The site on this Bacteroidota thioesterase poses a mixed chemical problem. Exposed aromatic and aliphatic side chains lie among charged groups, an amide and stretches of loop backbone, so a binder has to cover greasy surface while finding partners for the polar atoms it buries. The binder here is a helical miniprotein of 77 residues. All structures and binding changes come from computer prediction, and none has been measured in the lab.

Target sequence: MKKILTSVRKVRFQDCDPFNHLNNAKYIDYFINAREDQLLENYGLDIFEIANKQGLSWVVASNQICYLKPALTMESVLIESQLIVHSPKSLMVEMRMWDEQQTALKAILWTNFIHVDLKTQRPVNHSPEFSQLFADIVSPIEQSSFDERKMYLLRQRKGEK

Starting binder: MDYEEYLAALEALKKLEEVREKARETKGIPPELIEEIISSYRESFKFAKTREDVEELKEGAKATYRFLKRLLEERRQ

In silico complex, binder last:
Amino acid sequence: MKKILTSVRKVRFQDCDPFNHLNNAKYIDYFINAREDQLLENYGLDIFEIANKQGLSWVVASNQICYLKPALTMESVLIESQLIVHSPKSLMVEMRMWDEQQTALKAILWTNFIHVDLKTQRPVNHSPEFSQLFADIVSPIEQSSFDERKMYLLRQRKGEK
Amino acid sequence: MDYEEYLAALEALKKLEEVREKARETKGIPPELIEEIISSYRESFKFAKTREDVEELKEGAKATYRFLKRLLEERRQ
């Protein structure tokens, strides 16, 4: 089962600031929408159907983001995602934005998701089926903090030069 | 990019170049900032694949033009 998922997104004018850069607030939307589509395409995991039919969801509890290079109107950006940590009630996903050819890292996002019952609005454990899926797809990293990971990824980019 | 799309790109960039020249004359905004924006739109037009992409970029360049022109007028005061 593929653990690092990728997809391509075109940056739209309505999401850019007057300097022709993707608006900083819109990066998170691009990342999360890409992850949702990647989950459906690669695992058949339809989070909207799960919410509608099972009353279960994953809600964003926190985001940590670093902006490295701008994305321009009409630029196609490549978005990578990987599950880096899972627990009975939570997920941590790392997402990375690149130019389409994957030569320039543009941004890094860590998003923490909490599994919730939509009726009670309380955190709940993943089902055994979801726990097994996440155990199968998790791709852990060696860095323990966002700042440590950021520095690692920036050094890797320089070393590859 | 076909010839018609190329001409549309040139028209959109021409407006930004006019603002750059105005900025050199009035010194209200660094012309270098405007040059960087123009360069970014040149790159954006290389990414455009359809007529709709080009039209969207033209609207973006016009919005940037109006913003920069207004900013330049405010800094004259």

The target presents K10, R12, M74 and E75 on strands, F13 on a helix, and P18, F19, N20, L72 and T73 on loops. The binder meets them with its second helix (contacts from I37 to F47) and its third (D53 to F67). Each candidate is compared with the parent sequence, meaning the best design up to that point.

E43->F + T64->R, compared with the parent sequence, is predicted to reduce affinity for the target sharply. In the parent, binder E43 only grazes target L72, while binder T64 hydrogen-bonds to the backbone of target P18. The candidate has no reliable docked arrangement, so its contacts cannot be read. A long, charged arginine may fit poorly against that loop, but the phenylalanine could also be responsible. The parent stays.

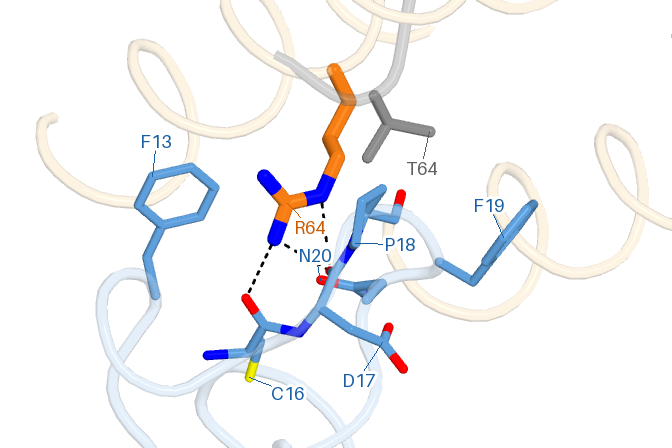
T64->R near target P18, F19 and N20, with the old side chain in gray, the new one in orange and target residues in blue. Only one of the repeated predictions is pictured each time, with dashes for its possible hydrogen bonds; the text goes by what most predictions agree on, which may be fewer bonds.

Y41->S on the target: probable severe impairment of predicted binding. The tyrosine, on the second helix, packs against target N20, and with serine the model no longer places the binder with confidence. Serine keeps a hydroxyl but gives up the ring, which suggests that this position needs bulk and a flat face to cover the target.

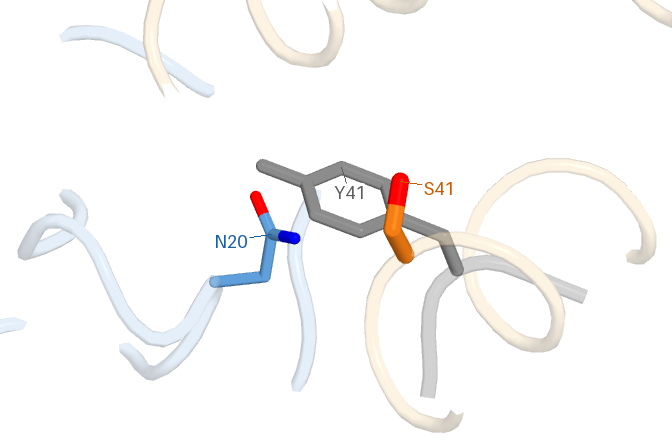
Y41->S beside target N20.

T64->H is expected to weaken binding. Histidine keeps the hydrogen bond to the backbone of target P18, adds one to the backbone of F19, and packs against P18, F19 and N20. The contacts alone do not explain the loss. Burying a polar ring may cost more than these interactions return, and a busier interface need not be a better one. T64 stays.

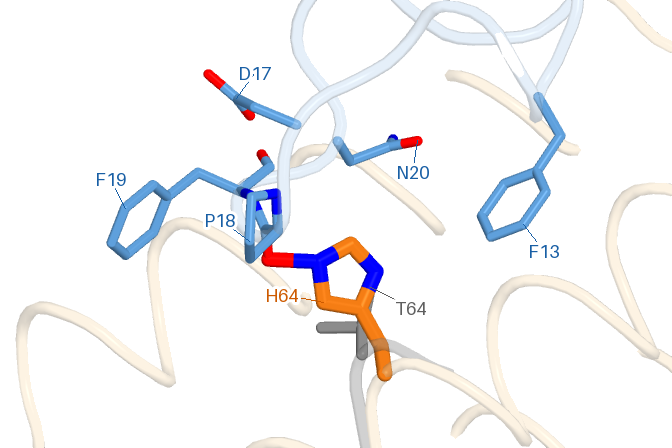
T64->H beside target P18, F19 and N20.

F47->Y + F67->Y is predicted to preserve affinity for the target. At binder position 47, tyrosine lies against target M74 and E75 just as phenylalanine does. At 67 it keeps target P18 but loses F19, and elsewhere binder E43 settles against target L72. Both positions appear to tolerate a hydroxyl on the ring, but with no gain the parent is kept.

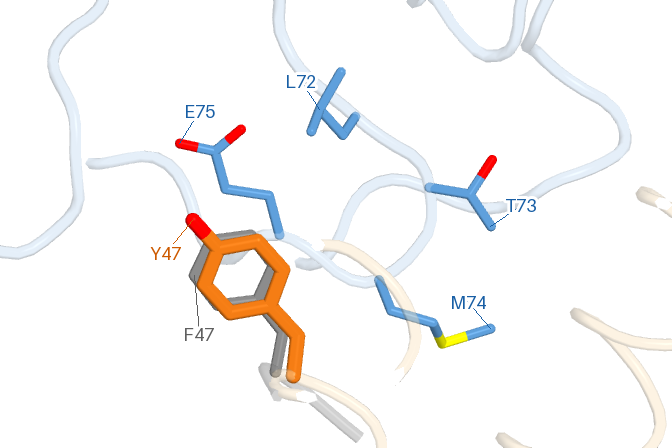
F47->Y beside target L72, T73, M74 and E75.

G60->Y on the target: probable major impairment in the model. Binder G60, on the third helix, makes only glancing contact with target F13, and the tyrosine version has no dependable bound position. A glycine with little contact can look like an empty spot to fill. More likely, its lack of a side chain is what lets this helix approach the target closely.

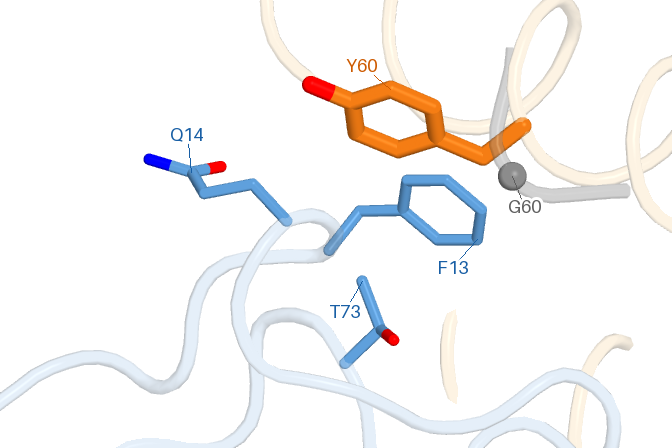
G60->Y near target F13, Q14 and T73.

T64->G + F67->W is expected to weaken binding. Glycine loses the threonine's hydrogen bond to the backbone of target P18 and makes no lasting contact in its place. Tryptophan covers target P18 and F19, as phenylalanine already does. The missing bond is a plausible cause, though the larger ring or glycine's poor helix propensity could contribute, and this pair does not separate them.

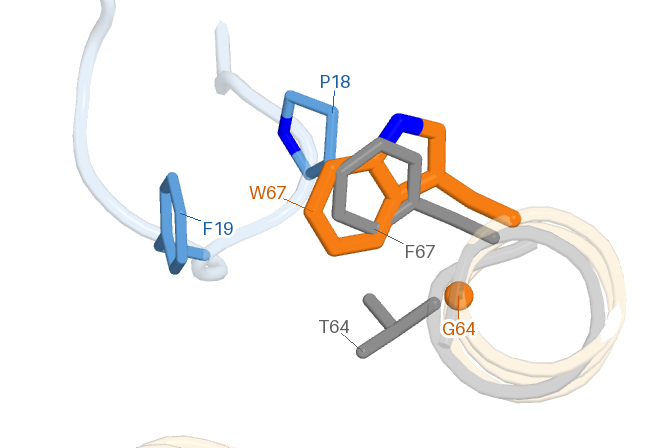
F67->W + T64->G beside target P18 and F19.

E56->N + L57->I, relative to the parent sequence, is predicted to cut affinity steeply. Binder E56 forms a salt bridge with target R12, hydrogen-bonds to the backbone of F13, and packs against F13 and M74. Its neighbour L57 rests on target T73 and M74. With both replaced, the binder cannot be docked convincingly. Asparagine is shorter than glutamate and uncharged, so it cannot form the salt bridge, but the isoleucine may share the blame.

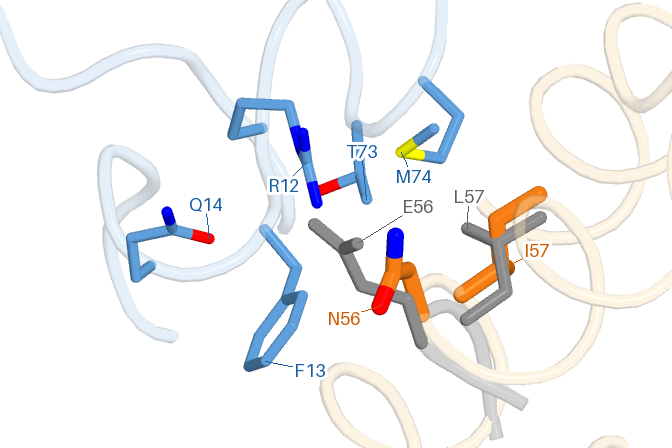
E56->N + L57->I near target R12, F13, T73 and M74.

E56->M on the target: probable heavy loss of predicted binding. Here position 56 changes alone, and again no trustworthy complex emerges. Methionine has roughly the reach of glutamate and could in principle pack against target F13 and M74, but it has no carboxylate for R12 or the F13 backbone. The inference is that the polar tip of E56 is essential to its job.

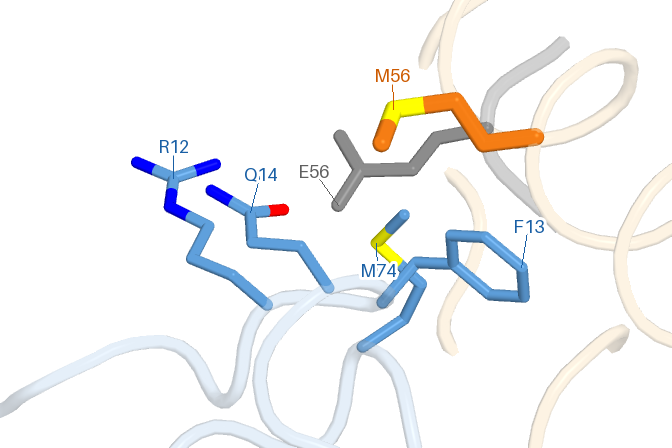
E56->M near target R12, F13 and M74.

F47->L + E56->D is expected to weaken binding greatly. Leucine still touches target M74 and E75. Aspartate keeps contact with target F13 but loses the R12 salt bridge, the backbone hydrogen bond and the packing on M74. Other binder residues pick up contacts, with D53 pairing with target R12, E59 lying against F13 and E43 against L72, yet these do not make up the difference. A carboxylate one methylene shorter seems unable to reach the same partners, although losing the ring at 47 may add to the cost.

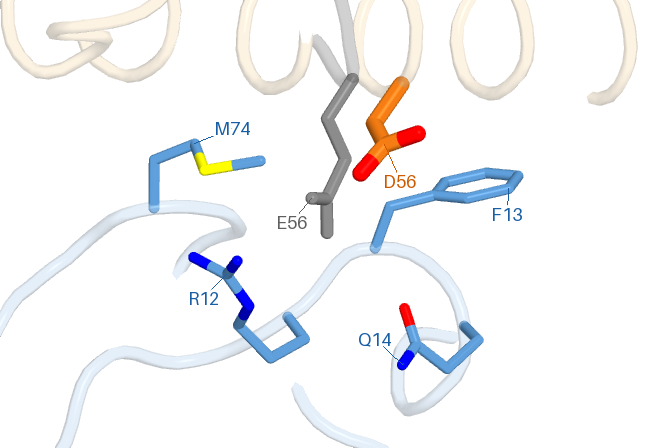
E56->D near target R12, F13 and M74.

E43->M + E56->V, set against the parent sequence, is predicted to lower affinity drastically. The glutamate at binder position 43 merely brushes target L72, whereas the one at 56 ties together R12, F13 and M74. The model finds no settled placement for this candidate. Short, nonpolar valine can replace neither polar interaction of E56, in line with the other swaps there, and the methionine's own effect remains unknown.

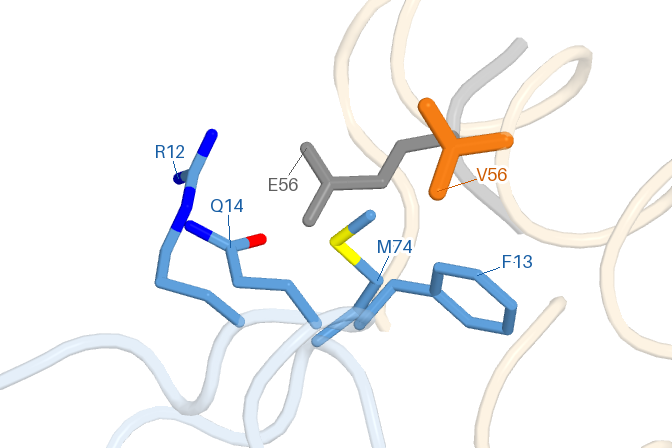
E56->V near target R12, F13 and M74.

F67->Y on the target: probably a wash for predicted binding. Alone, this swap behaves as it does alongside F47->Y, with the ring staying on target P18 and losing F19. That particular contact with F19 seems dispensable, perhaps because binder I37 covers the same residue in the parent. F67 is kept.

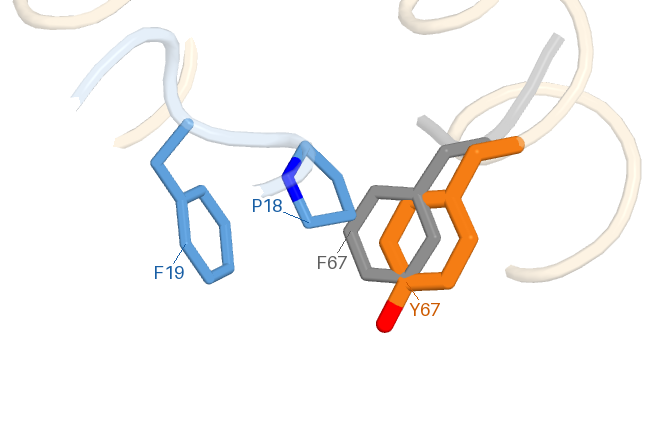
F67->Y beside target P18 and F19.

G60->I is expected to weaken binding severely. Where glycine just skims target F13, isoleucine leaves the binder without a credible docking position. An aliphatic side chain fares as poorly as the aromatic one, which points to lack of room as the problem. The parent is unchanged.

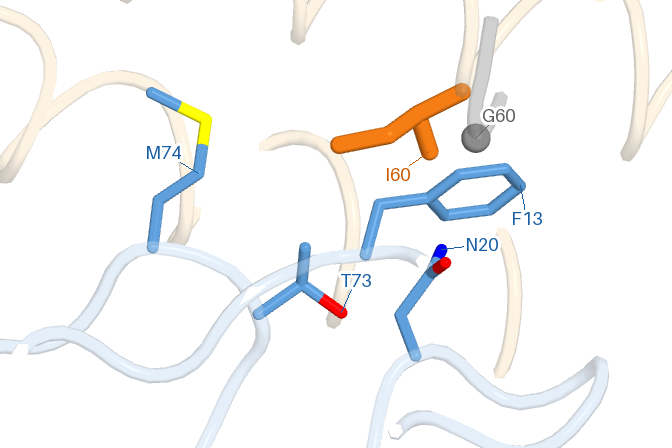
G60->I near target F13, N20, T73 and M74.

Y41->W, compared with the parent sequence, is predicted to enhance affinity for the target. Tyrosine packs only against target N20, while the broader indole also reaches F13 and T73, spanning separate segments of the target chain. Binder S40 gains packing against N20 too. The hydrogen bond from binder T64 to the P18 backbone drops out, a loss that the wider coverage apparently outweighs. Together with the serine result, this suggests that position 41 faces a hollow that rewards a large ring. W41 is carried forward in the new parent sequence.

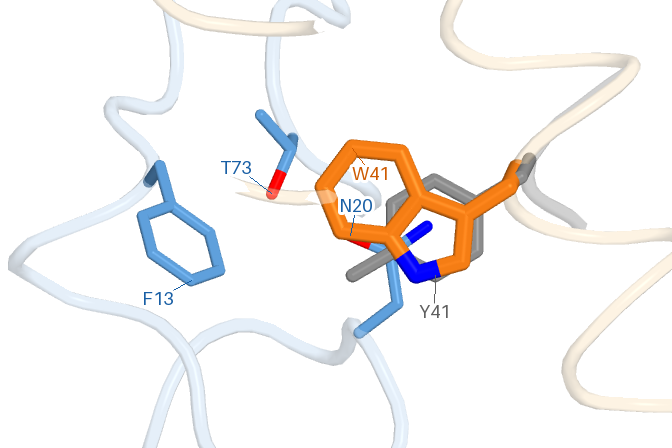
Y41->W beside target F13, N20 and T73.

D53->E + L57->V on the target: probable improvement in modelled binding. Glutamate keeps the aspartate's salt bridge to target K10 and its contact with M74, and the longer chain now packs along K10 as well. Valine stays on target M74 but gives up T73. Further along the third helix, binder T64 recovers its hydrogen bond to the P18 backbone and F67 gains packing on F19. Extra reach at 53 and less bulk at 57 may let the helix seat better beside W41, but neither swap can be credited alone. Both join W41 in the parent sequence.

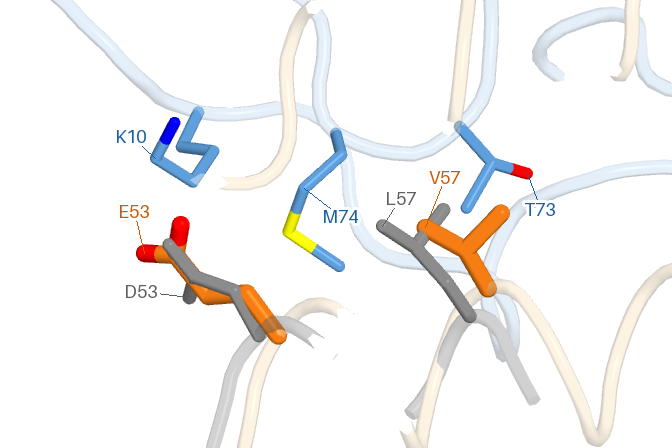
D53->E + L57->V beside target K10, T73 and M74.

F47->I is expected to weaken binding. In the current parent, binder F47 lies across target L72, M74 and E75, and isoleucine holds on to M74 and E75 only. Binder E43 comes to rest against L72, while E53 loses its packing on target K10. Since tyrosine is tolerated here in an earlier pair, and both candidates with an aliphatic residue fall back, a broad ring seems to suit this patch better than hydrophobicity alone. F47 stays.

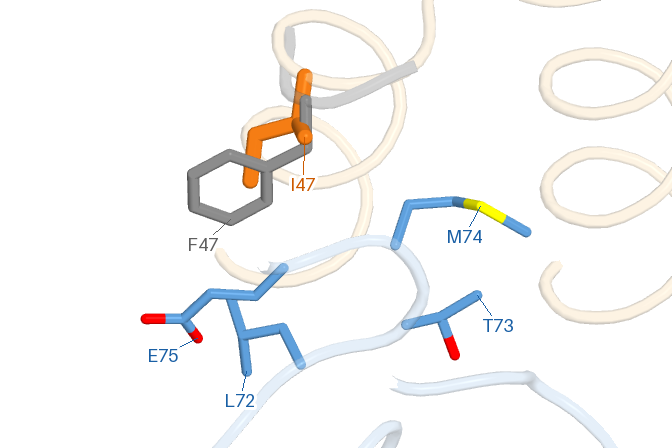
F47->I beside target L72, M74 and E75.

K58->R is predicted to leave affinity close to that of the parent sequence. Although binder position 58 sits next to V57 on the third helix, neither lysine nor arginine makes a persistent contact with the target. The charge is conserved and the interface has nothing evident to gain, so the swap is not kept.

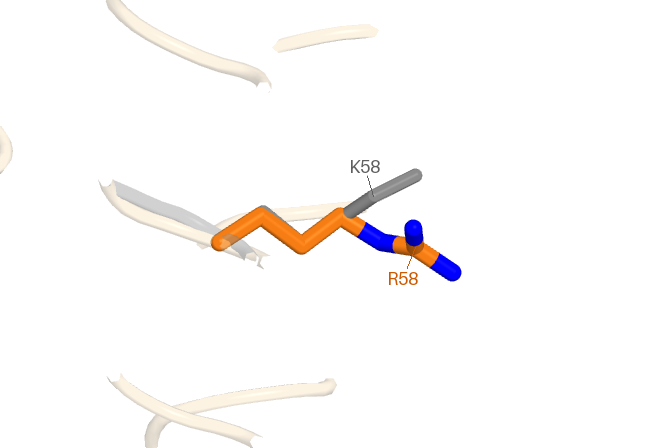
K58->R, with no target residue close enough to be drawn.

K22->Y on the target: probably no real change in predicted binding. This residue belongs to the binder's first helix, and neither side chain engages the target in a sustained way. An added ring presumably helps only where it has target surface to cover. The parent keeps its lysine.

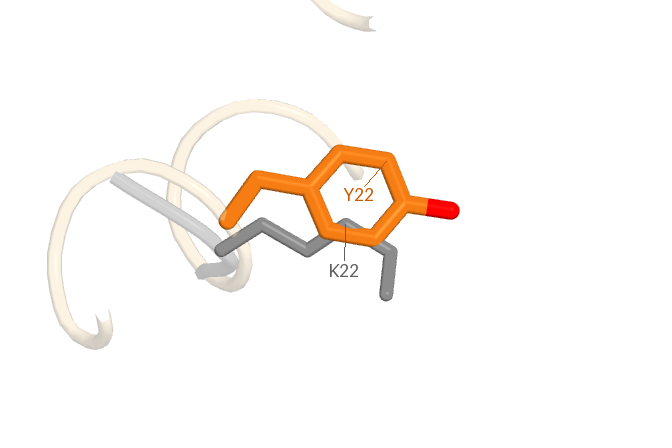
K22->Y, with no target residue near enough to appear.

S40->Y + G60->A is expected to weaken binding a great deal. Binder S40 hydrogen-bonds to target N20 through both side chain and backbone and packs against N20 and L72, while G60 lies just off target F13. The candidate yields no well-defined complex. Tyrosine probably cannot fit the serine's snug polar niche, and even a methyl group may crowd position 60. Either could account for the result, so alanine at 60 remains untested in isolation.

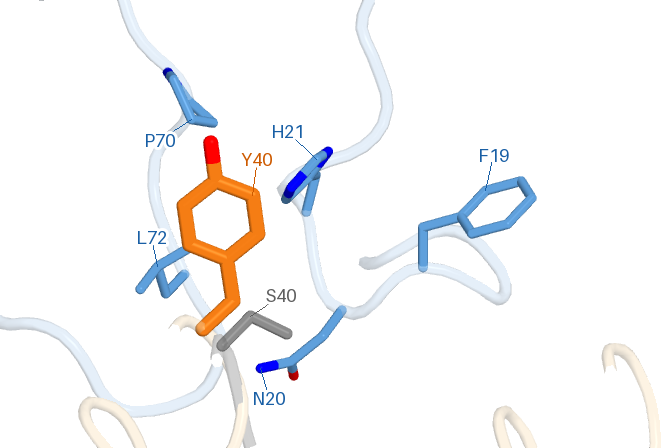
S40->Y near target F19, N20 and L72.

The best design overall carries Y41->W + D53->E + L57->V. It is predicted to bind far better than the starting binder, and its interface is modelled with confidence.

Final binder: MDYEEYLAALEALKKLEEVREKARETKGIPPELIEEIISSWRESFKFAKTREEVEEVKEGAKATYRFLKRLLEERRQ

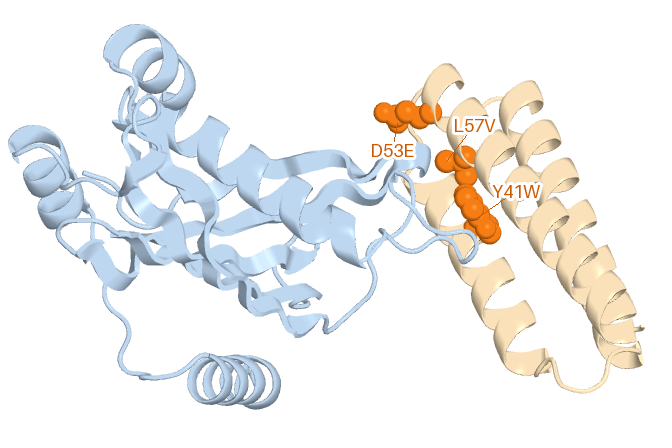
The whole final complex, with the target in pale blue, the binder in pale orange and the side chains that differ from the start as orange spheres.

For this target, the predictions favor a large aromatic at binder position 41, best of those tried as tryptophan spanning target F13, N20 and T73, and a glutamate at 56, with the length and charge to engage both target R12 and the F13 backbone. They favor keeping glycine at 60 and threonine at 64, beside the backbone of target P18. Glutamate at 53, facing target K10, and valine at 57, on target M74, are favored as a pair. An aromatic ring suits position 47, over target L72, M74 and E75, and position 67, over P18 and F19, with tyrosine tolerated at both. The final model also holds target N20 with binder S40 and S44, covers F19 with I37 and meets F13 with A63, although none of these binder residues is varied alone.

The predictions argue against shortening or neutralizing E56, shrinking the ring at 41, putting bulk at 60, or trading the ring at 47 for an aliphatic chain. They also counsel caution with large side chains at 40 and 64, and show nothing gained from the swaps at 22 and 58, which do not contact the target.